# Fitting a nanobody to a greasy patch on a FadR/GntR regulator

A patch of leucine, isoleucine and aromatic side chains, bordered by charged and polar groups, poses a double problem. A binder must cover the nonpolar surface closely while leaving nearby polar atoms a partner or access to water. Here the patch spans helices and a loop of a Vibrio FadR/GntR family transcriptional regulator, and the binder is a 116-residue nanobody. All structures and binding changes are computed predictions, not measurements.

Target sequence: MAEFSLLGNSNHKIHVQVARQISRKILSGELSQNEKLTSEIELCKLFGVSRTALRESTKLLSAKGLIISKPKVGTTVLPRNYWHFLDPQLLEWIQDLEDTKPFLSQFL

Starting nanobody: QVQLQESGGGLVQAGGSLRLSCVASGRDFGEYVDVWFRQAPGKERKFVAAIKGEETYYAESVKGRFTISRDNAKNTVHLQMNSLKPEDTAVYYCHSLNVGTMENYWGKGTQVTVSS

Backbone model:
């Protein structure tokens, strides 16, 4: 399971901050394409947020094509061909990533 | 190594126009999303416009006034900025994302100042 940080001081709604943190793990590859996320209960615990806030977060991620959520089945990271690369918020979240050459340079 | 260099910034009166350019060098074969962001003093960097292939998307605040385009032969992305307003004052950054590798790159920025 990817590591998540506690939410800090915020100028944004909580569900957006949670969505941003999950998206960073997906966009960086720390959460692999087609990987299943941990349960909703565990995610609420990890982020310290309500189920309502988490569900709003997954709704944002789903709207950008990053995940698919199904009742009682859970949440899965979608392959890159589903990602909405012209979505302004997604592009703003991508700008927070460091220069990403490390993915390729890690092969020896 | 991919390098991005912006140019075309400057001082302009409200209602005027500027054309920004971002020249990319060292780009690998692949599909890229090219993006303009801007950052006003004391504010977060904000999306302005993006282009992927022939598809474009604009921030609501610039629709109808700004046009993004790409000249693939010269590896250059342009931002035509018309009907400029003082609130468009910012450092404008070019950003390029390889969608296959998720490698992304930034230019150093170019200042645009719109006086009233």
């Amino acid at each position: 399971m990817a590591e998540f940080s506690l939410l800090g001081n915020s100028n944004h709604k909580i569900h957006v901050q949670v969505a941003r943190q999950i998206s960073r793990k997906i966009l960086s590859g720390e959460l692999s394409q087609n990987e299943k996320l941990t349960s909703e209960i565990e995610l609420c615990k990890l982020f310290g947020v309500s189920r309502t806030a988490l569900r709003e977060s997954t709704k944002l991620l789903s709207a950008k094509g990053l995940i698919i959520s199904k009742p009682k089945v859970g949440t899965t990271v979608l392959p890159r061909n589903y990602w909405h690369f012209l979505d302004p918020q997604l592009l703003e979240w991508i700008q927070d990533l460091e220069d990403t050459k490390p993915f390729l340079s890690q092969f020896l | 190594q991919v390098q991005l260099q912006e140019s075309g910034g400057g001082l302009v009166q409200a209602g005027g126009s500027l054309r920004l350019s971002c020249v990319a060098s060292g780009r690998d074969f692949g599909e890229y999303v090219d993006v303009w962001f801007r950052q006003a003093p004391g504010k977060e960097r904000k999306f302005v416009a993006a282009i992927k292939g022939e598809e474009t998307y604009y921030a609501e605040s610039v629709k109808g006034r700004f046009t993004i385009s790409r000249d693939n032969a010269k590896n250059t992305v342009h931002l035509q900025m018309n009907s400029l307003k003082p609130e468009d004052t910012a450092v404008y950054y070019c950003h390029s994302l390889n969608v296959g590798t998720m490698e992304n790159y930034w230019g150093k920025g170019t200042q645009v100042t719109v006086s009233s």

Numbering runs sequentially along each chain and follows no antibody scheme. In the starting model, binder V33, L97, V99 and M102 gather around target F85, while binder V35, F37 and F47 cover target L91. The binder's CDR2 loop lies against target L86 and P88. Every replacement is in the binder, and each mutant is compared with the parent sequence, the best design up to that point.

## Y105F

Checked in silico, Y105F looks neutral. Binder Y105, in CDR3, only grazes target K101, and phenylalanine keeps no consistent contact. The hydroxyl appears to contribute little, and the parent sequence stays.

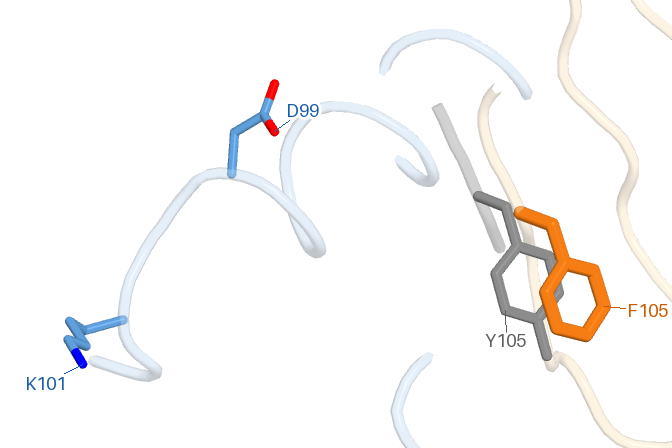
Y105F near target D99 and K101, with the old side chain gray, the new one orange and target residues blue. Only one of the repeated predictions is pictured each time, with dashes for its possible hydrogen bonds; some don't hold up in repeat predictions, and the text doesn't count them.

## I51Y+V99M

Predicted affinity for I51Y+V99M declines from that of the parent sequence. Position 51, in CDR2, still just brushes target L86, and position 99, in CDR3, still rests on target F85. These contacts do not explain the loss or assign it to either replacement. Both are dropped.

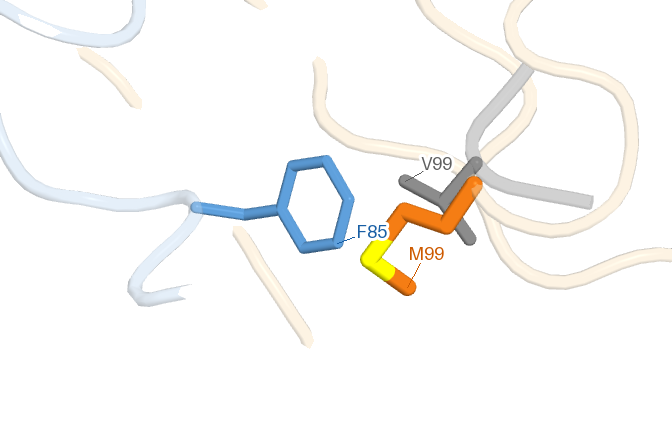
V99M beside target F85.

## T101N

The T101N mutant is predicted to bind about as tightly as the parent sequence. This CDR3 threonine skims target R80, F103 and L104, whereas asparagine skims only R80. Binder Y105 and W106 gain packing against target K101 and D99, respectively, without evident benefit. Threonine stays.

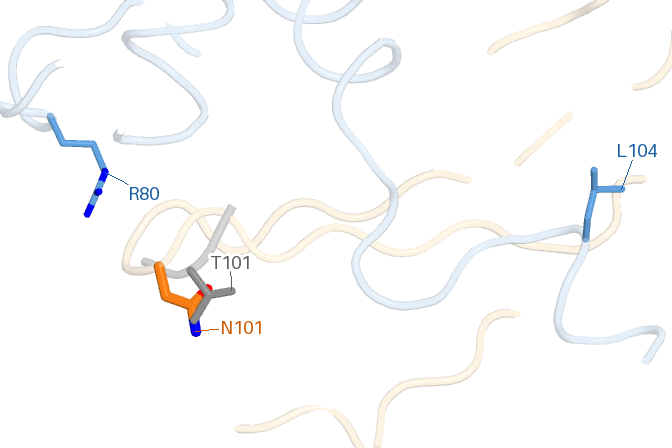
T101N with target R80 and L104.

## K52Y+Y105W

Consider K52Y+Y105W, which leaves modelled binding about where it was. In CDR2, tyrosine adds target F85 to the L86 contact made by lysine. Tryptophan at 105 exchanges a glancing contact with target K101 for packing on T100. New hydrogen bonds join binder N104 to the backbone of target E98 and T100, and binder W106 to target D99. However, binder L97 and M102 leave target I94, so gains and losses may cancel. Neither replacement is kept.

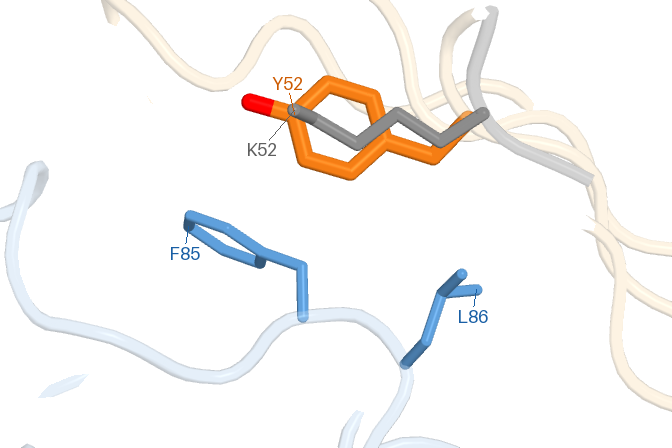
K52Y beside target F85 and L86.

## V35W+N104D

V35W+N104D is predicted to destabilize the complex severely, and the mutant cannot be placed reliably. In the parent sequence, V35 of CDR1 sits against target L91, and N104 of CDR3 lightly meets target L97 and T100. Tryptophan may be too large for the valine's space, though the new negative charge could also matter. The pair is discarded.

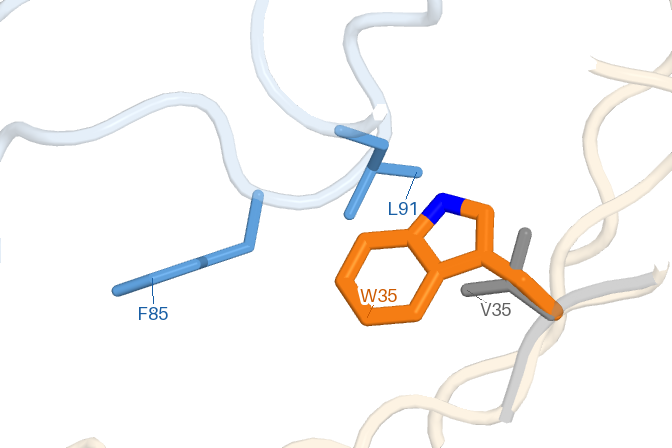
V35W laid onto the earlier design's pose, with target F85 and L91.

## L97S+V99I

On evaluation, L97S+V99I is expected to bind far more weakly than the parent sequence, which stays. No dependable binding geometry emerges. Binder L97, in CDR3, normally spans target F85 and I94, with binder V99 also on F85. A small polar serine plausibly leaves that surface uncovered, but its effect cannot be separated from the added bulk at 99.

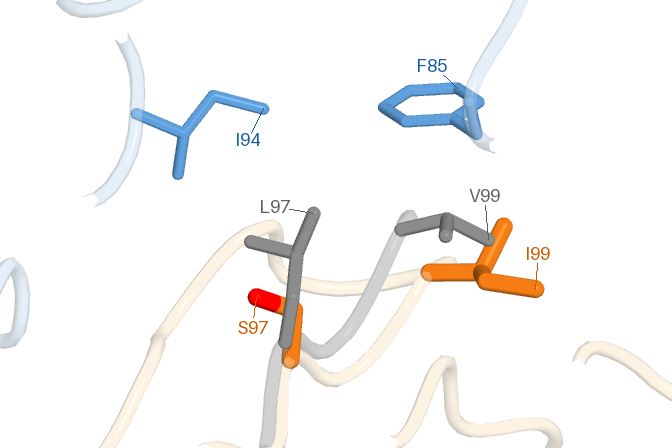
L97S+V99I laid onto the earlier design's pose, with target F85 and I94.

## E55G+N104Q

Checked computationally, E55G+N104Q looks like an improvement. Glutamine, one methylene longer than asparagine, turns marginal contacts into packing on target I94 and a hydrogen bond to its backbone. In CDR2, glycine gives up most of the glutamate's contact with target L86, and binder Y57 now settles against that leucine. The longer reach of glutamine is an attractive explanation, although either replacement could contribute. This mutant becomes the parent sequence.

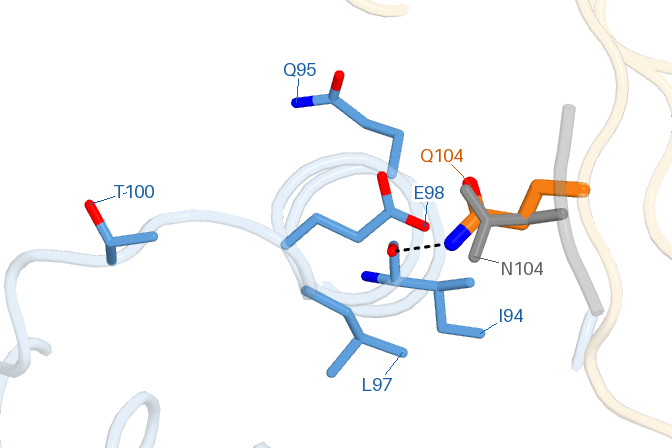
N104Q among target I94, Q95, L97, E98 and T100.

## V33I

Computed affinity for V33I falls below that of the parent sequence. There, V33 of CDR1 now meets both target F85 and L91. Isoleucine keeps only F85, and binder K52 loses its own contact with that ring. Even one extra carbon seems to disturb the fit, so valine stays.

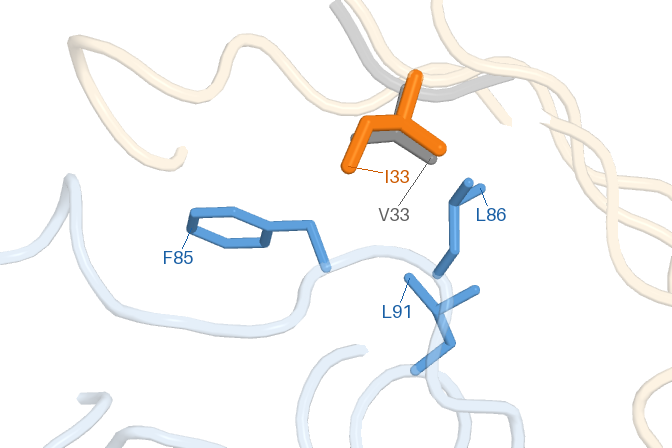
V33I with target F85, L86 and L91.

## K52R

The modelled K52R complex holds together about as tightly as that of the parent sequence. Arginine lies against target F85 and L86 just as lysine does, probably because both offer a long aliphatic stem beneath a positive tip. Lysine is retained.

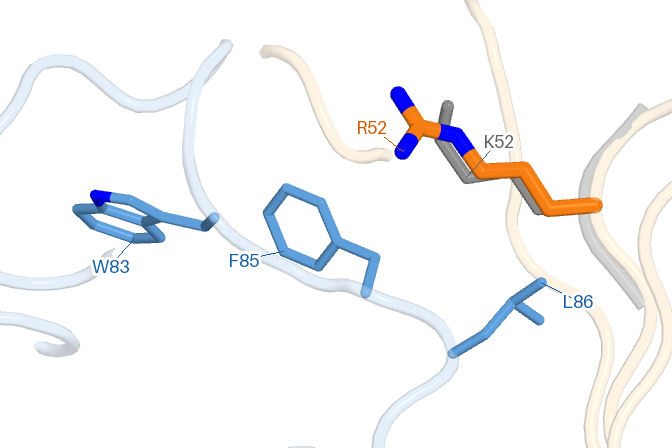
K52R with target W83, F85 and L86.

## I51W+M102F

Consider I51W+M102F, which greatly worsens predicted binding. Binder M102, in CDR3, nestles among target R80, W83, F85 and I94. Phenylalanine gains target L27 but loses I94. Binder L97 and Q104 also lose their packing on I94, and binder K52 leaves target F85, although binder R45 gains packing on target Q95. Position 51 remains at the fringe of target L86. A rigid ring may fit less well than flexible methionine, but the tryptophan could share the blame. Both are rejected.

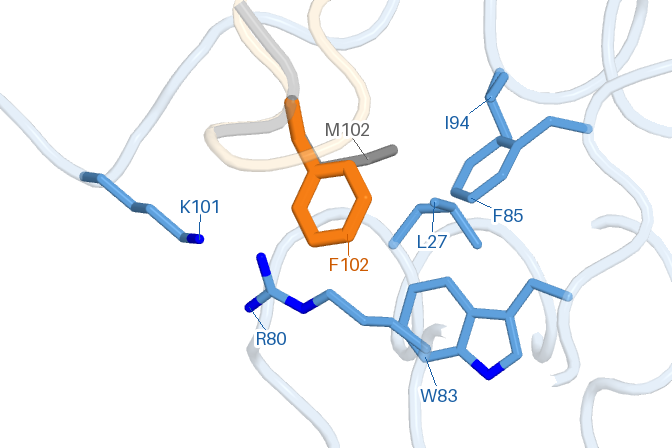
M102F among target L27, R80, W83, F85 and I94.

## Y57F+G100D

Y57F+G100D leaves the predicted stability of the complex essentially unchanged. In CDR2, phenylalanine covers target L86 and P88 as tyrosine does. In CDR3, position 100 hydrogen-bonds to target R80 through its backbone, which aspartate preserves. A new salt bridge from binder R45 to target D99 and packing of binder Q104 on target E98 bring no clear advantage. The parent sequence stands.

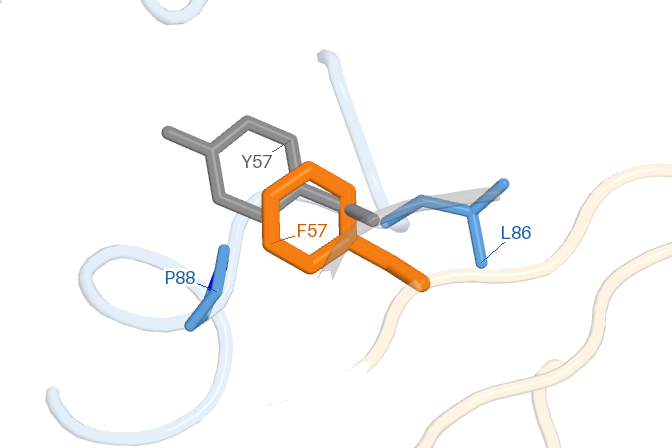
Y57F beside target L86 and P88.

## A50Y

When evaluated, A50Y is predicted to bind much more weakly than the parent sequence and has no trustworthy docked position. This CDR2 alanine sits just within reach of target L86 and L91. Its faint contact may conceal a gap too narrow for an aromatic ring, and alanine stays.

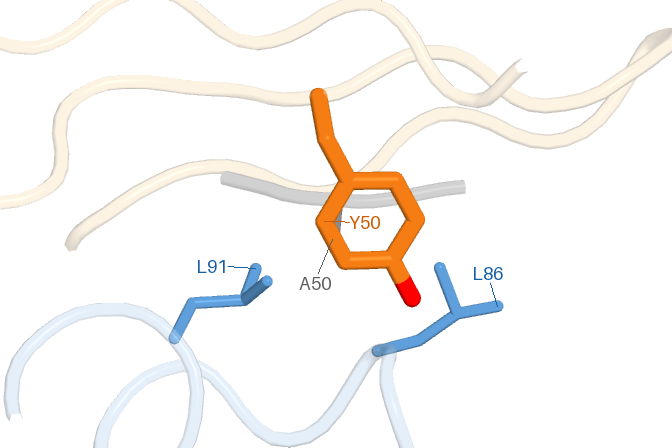
A50Y with target L86 and L91.

## T56S+L97N

In silico, T56S+L97N looks like a major setback, with the binder's placement left uncertain. Binder T56, in CDR2, only brushes target L86, whereas binder L97 presses on target F85 and I94. Asparagine is close to leucine in size, but burying its amide without partners is costly. That makes L97N the likelier cause, though it is not isolated. Neither replacement is kept.

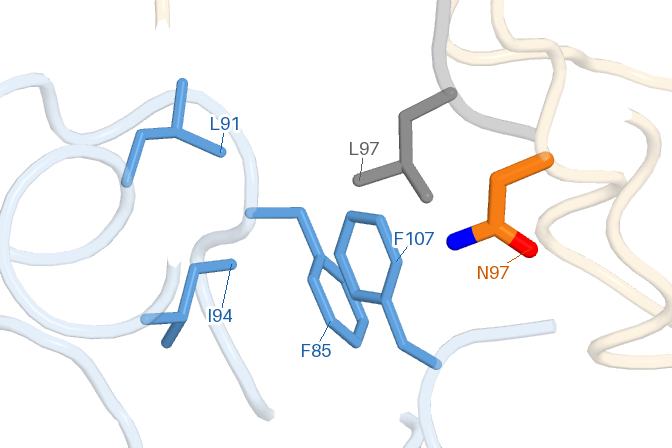
L97N with target F85, L91, I94 and F107.

## V33Y

Predicted affinity for V33Y drops far below that of the parent sequence. Valine's fit against target F85 and L91 gives way to a complex that cannot be modelled with confidence. Together with V33I, this suggests a tight size limit, with the larger side chain paying the larger penalty. Valine is retained.

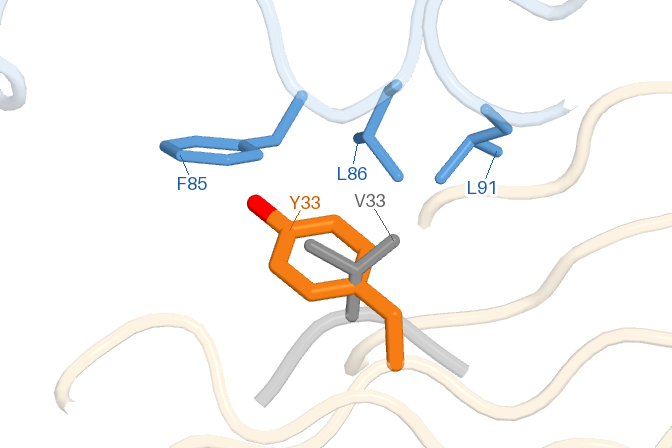
V33Y with target F85, L86 and L91.

## I51Y+L97N

The I51Y+L97N mutant is expected to bind far less tightly than the parent sequence and is set aside. Its orientation on the target is unresolved. Binder I51 hardly engages target L86, so suspicion again falls on removing leucine from target F85 and I94. Every mutant with a polar residue at 97 fares very poorly, although each carries a second replacement.

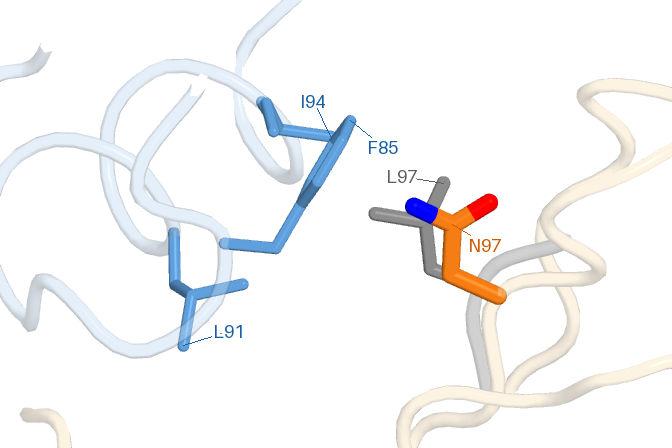
L97N laid onto the earlier design's pose, with target F85, L91 and I94.

## M102R

Consider M102R, which sharply weakens modelled binding and yields no reliable arrangement of the chains. Methionine lies against target W83, F85 and I94 as well as R80. Arginine would bring a positive charge into largely nonpolar surroundings next to another positive charge, a likely source of the penalty. Methionine stays.

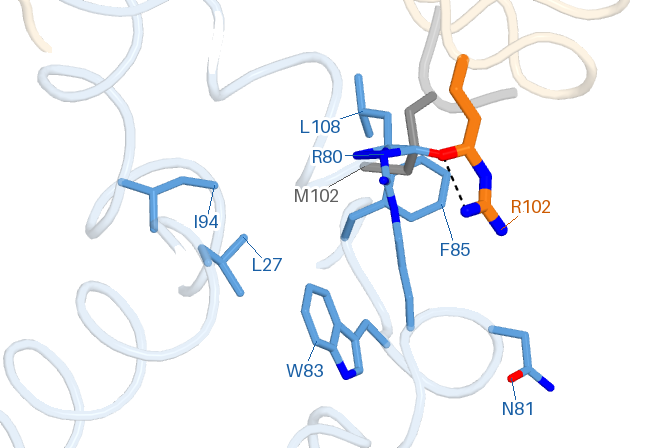
M102R among target L27, R80, W83, F85 and I94.

## I51T

I51T has no appreciable effect on the computed stability of the complex. Threonine, like isoleucine, makes only passing contact with target L86. A smaller, more polar residue is apparently tolerated where there is little packing to lose. The parent sequence is unchanged.

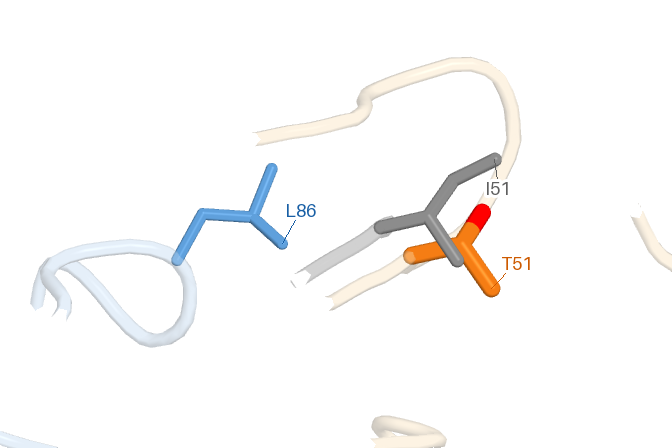
I51T near target L86.

## Y57S

On evaluation, Y57S is predicted to bind more strongly than the parent sequence. Tyrosine lies across target L86 and P88. Serine gives up the proline but stays against L86 and forms a hydrogen bond to its backbone. Since the mutant containing Y57F was neutral, the benefit probably comes from a hydroxyl on a short side chain, placed where it can meet the target's main chain. The replacement is kept.

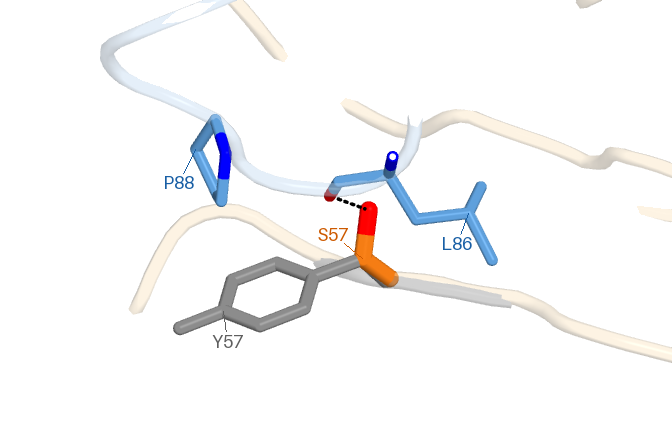
Y57S with target L86 and P88, the old binder laid onto the new pose.

## The resulting design

The best design overall is E55G+Y57S+N104Q. Its interface is modelled with confidence, and its predicted binding is far better than that of the starting nanobody.

Final sequence: QVQLQESGGGLVQAGGSLRLSCVASGRDFGEYVDVWFRQAPGKERKFVAAIKGEGTSYAESVKGRFTISRDNAKNTVHLQMNSLKPEDTAVYYCHSLNVGTMEQYWGKGTQVTVSS

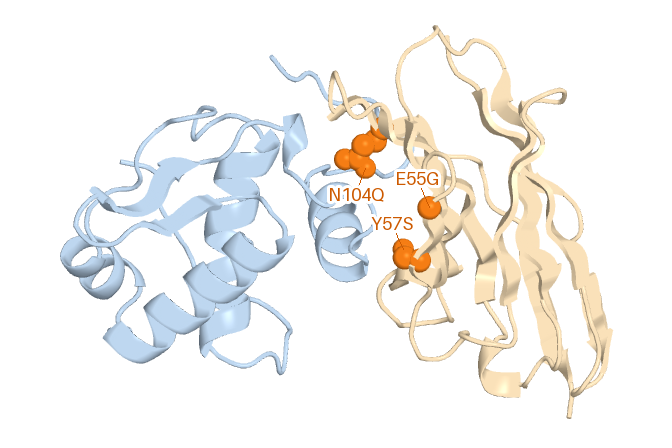
The whole final complex, with the target pale blue, the binder pale orange and side chains that differ from the start as orange spheres.

## What this target wants from a binder

The predictions favor a closely fitted nonpolar center. On the binder, that means compact valines at 33 and 35 against target F85 and L91, leucine at 97 spanning target F85 and I94, and flexible methionine at 102 among target L27, R80, W83, F85 and I94. Binder V99 and a long side chain at 52 add further cover for F85. Framework residues F37, R45, F47 and W106 meet the target between P88 and Q95, though no mutant tests them.

Around this center, the predictions favor neutral polar side chains that reach the target's backbone: serine at 57 for target L86, and glutamine at 104, introduced together with glycine at 55, for target I94. Extra contacts with target residues 98 to 101 bring no clear gain.

They disfavor added bulk at binder positions 33 and 50 and arginine at 102. With less certainty, because the evidence comes from paired replacements, they also argue against polar residues at 97, tryptophan at 35, phenylalanine at 102 and large aromatics at 51.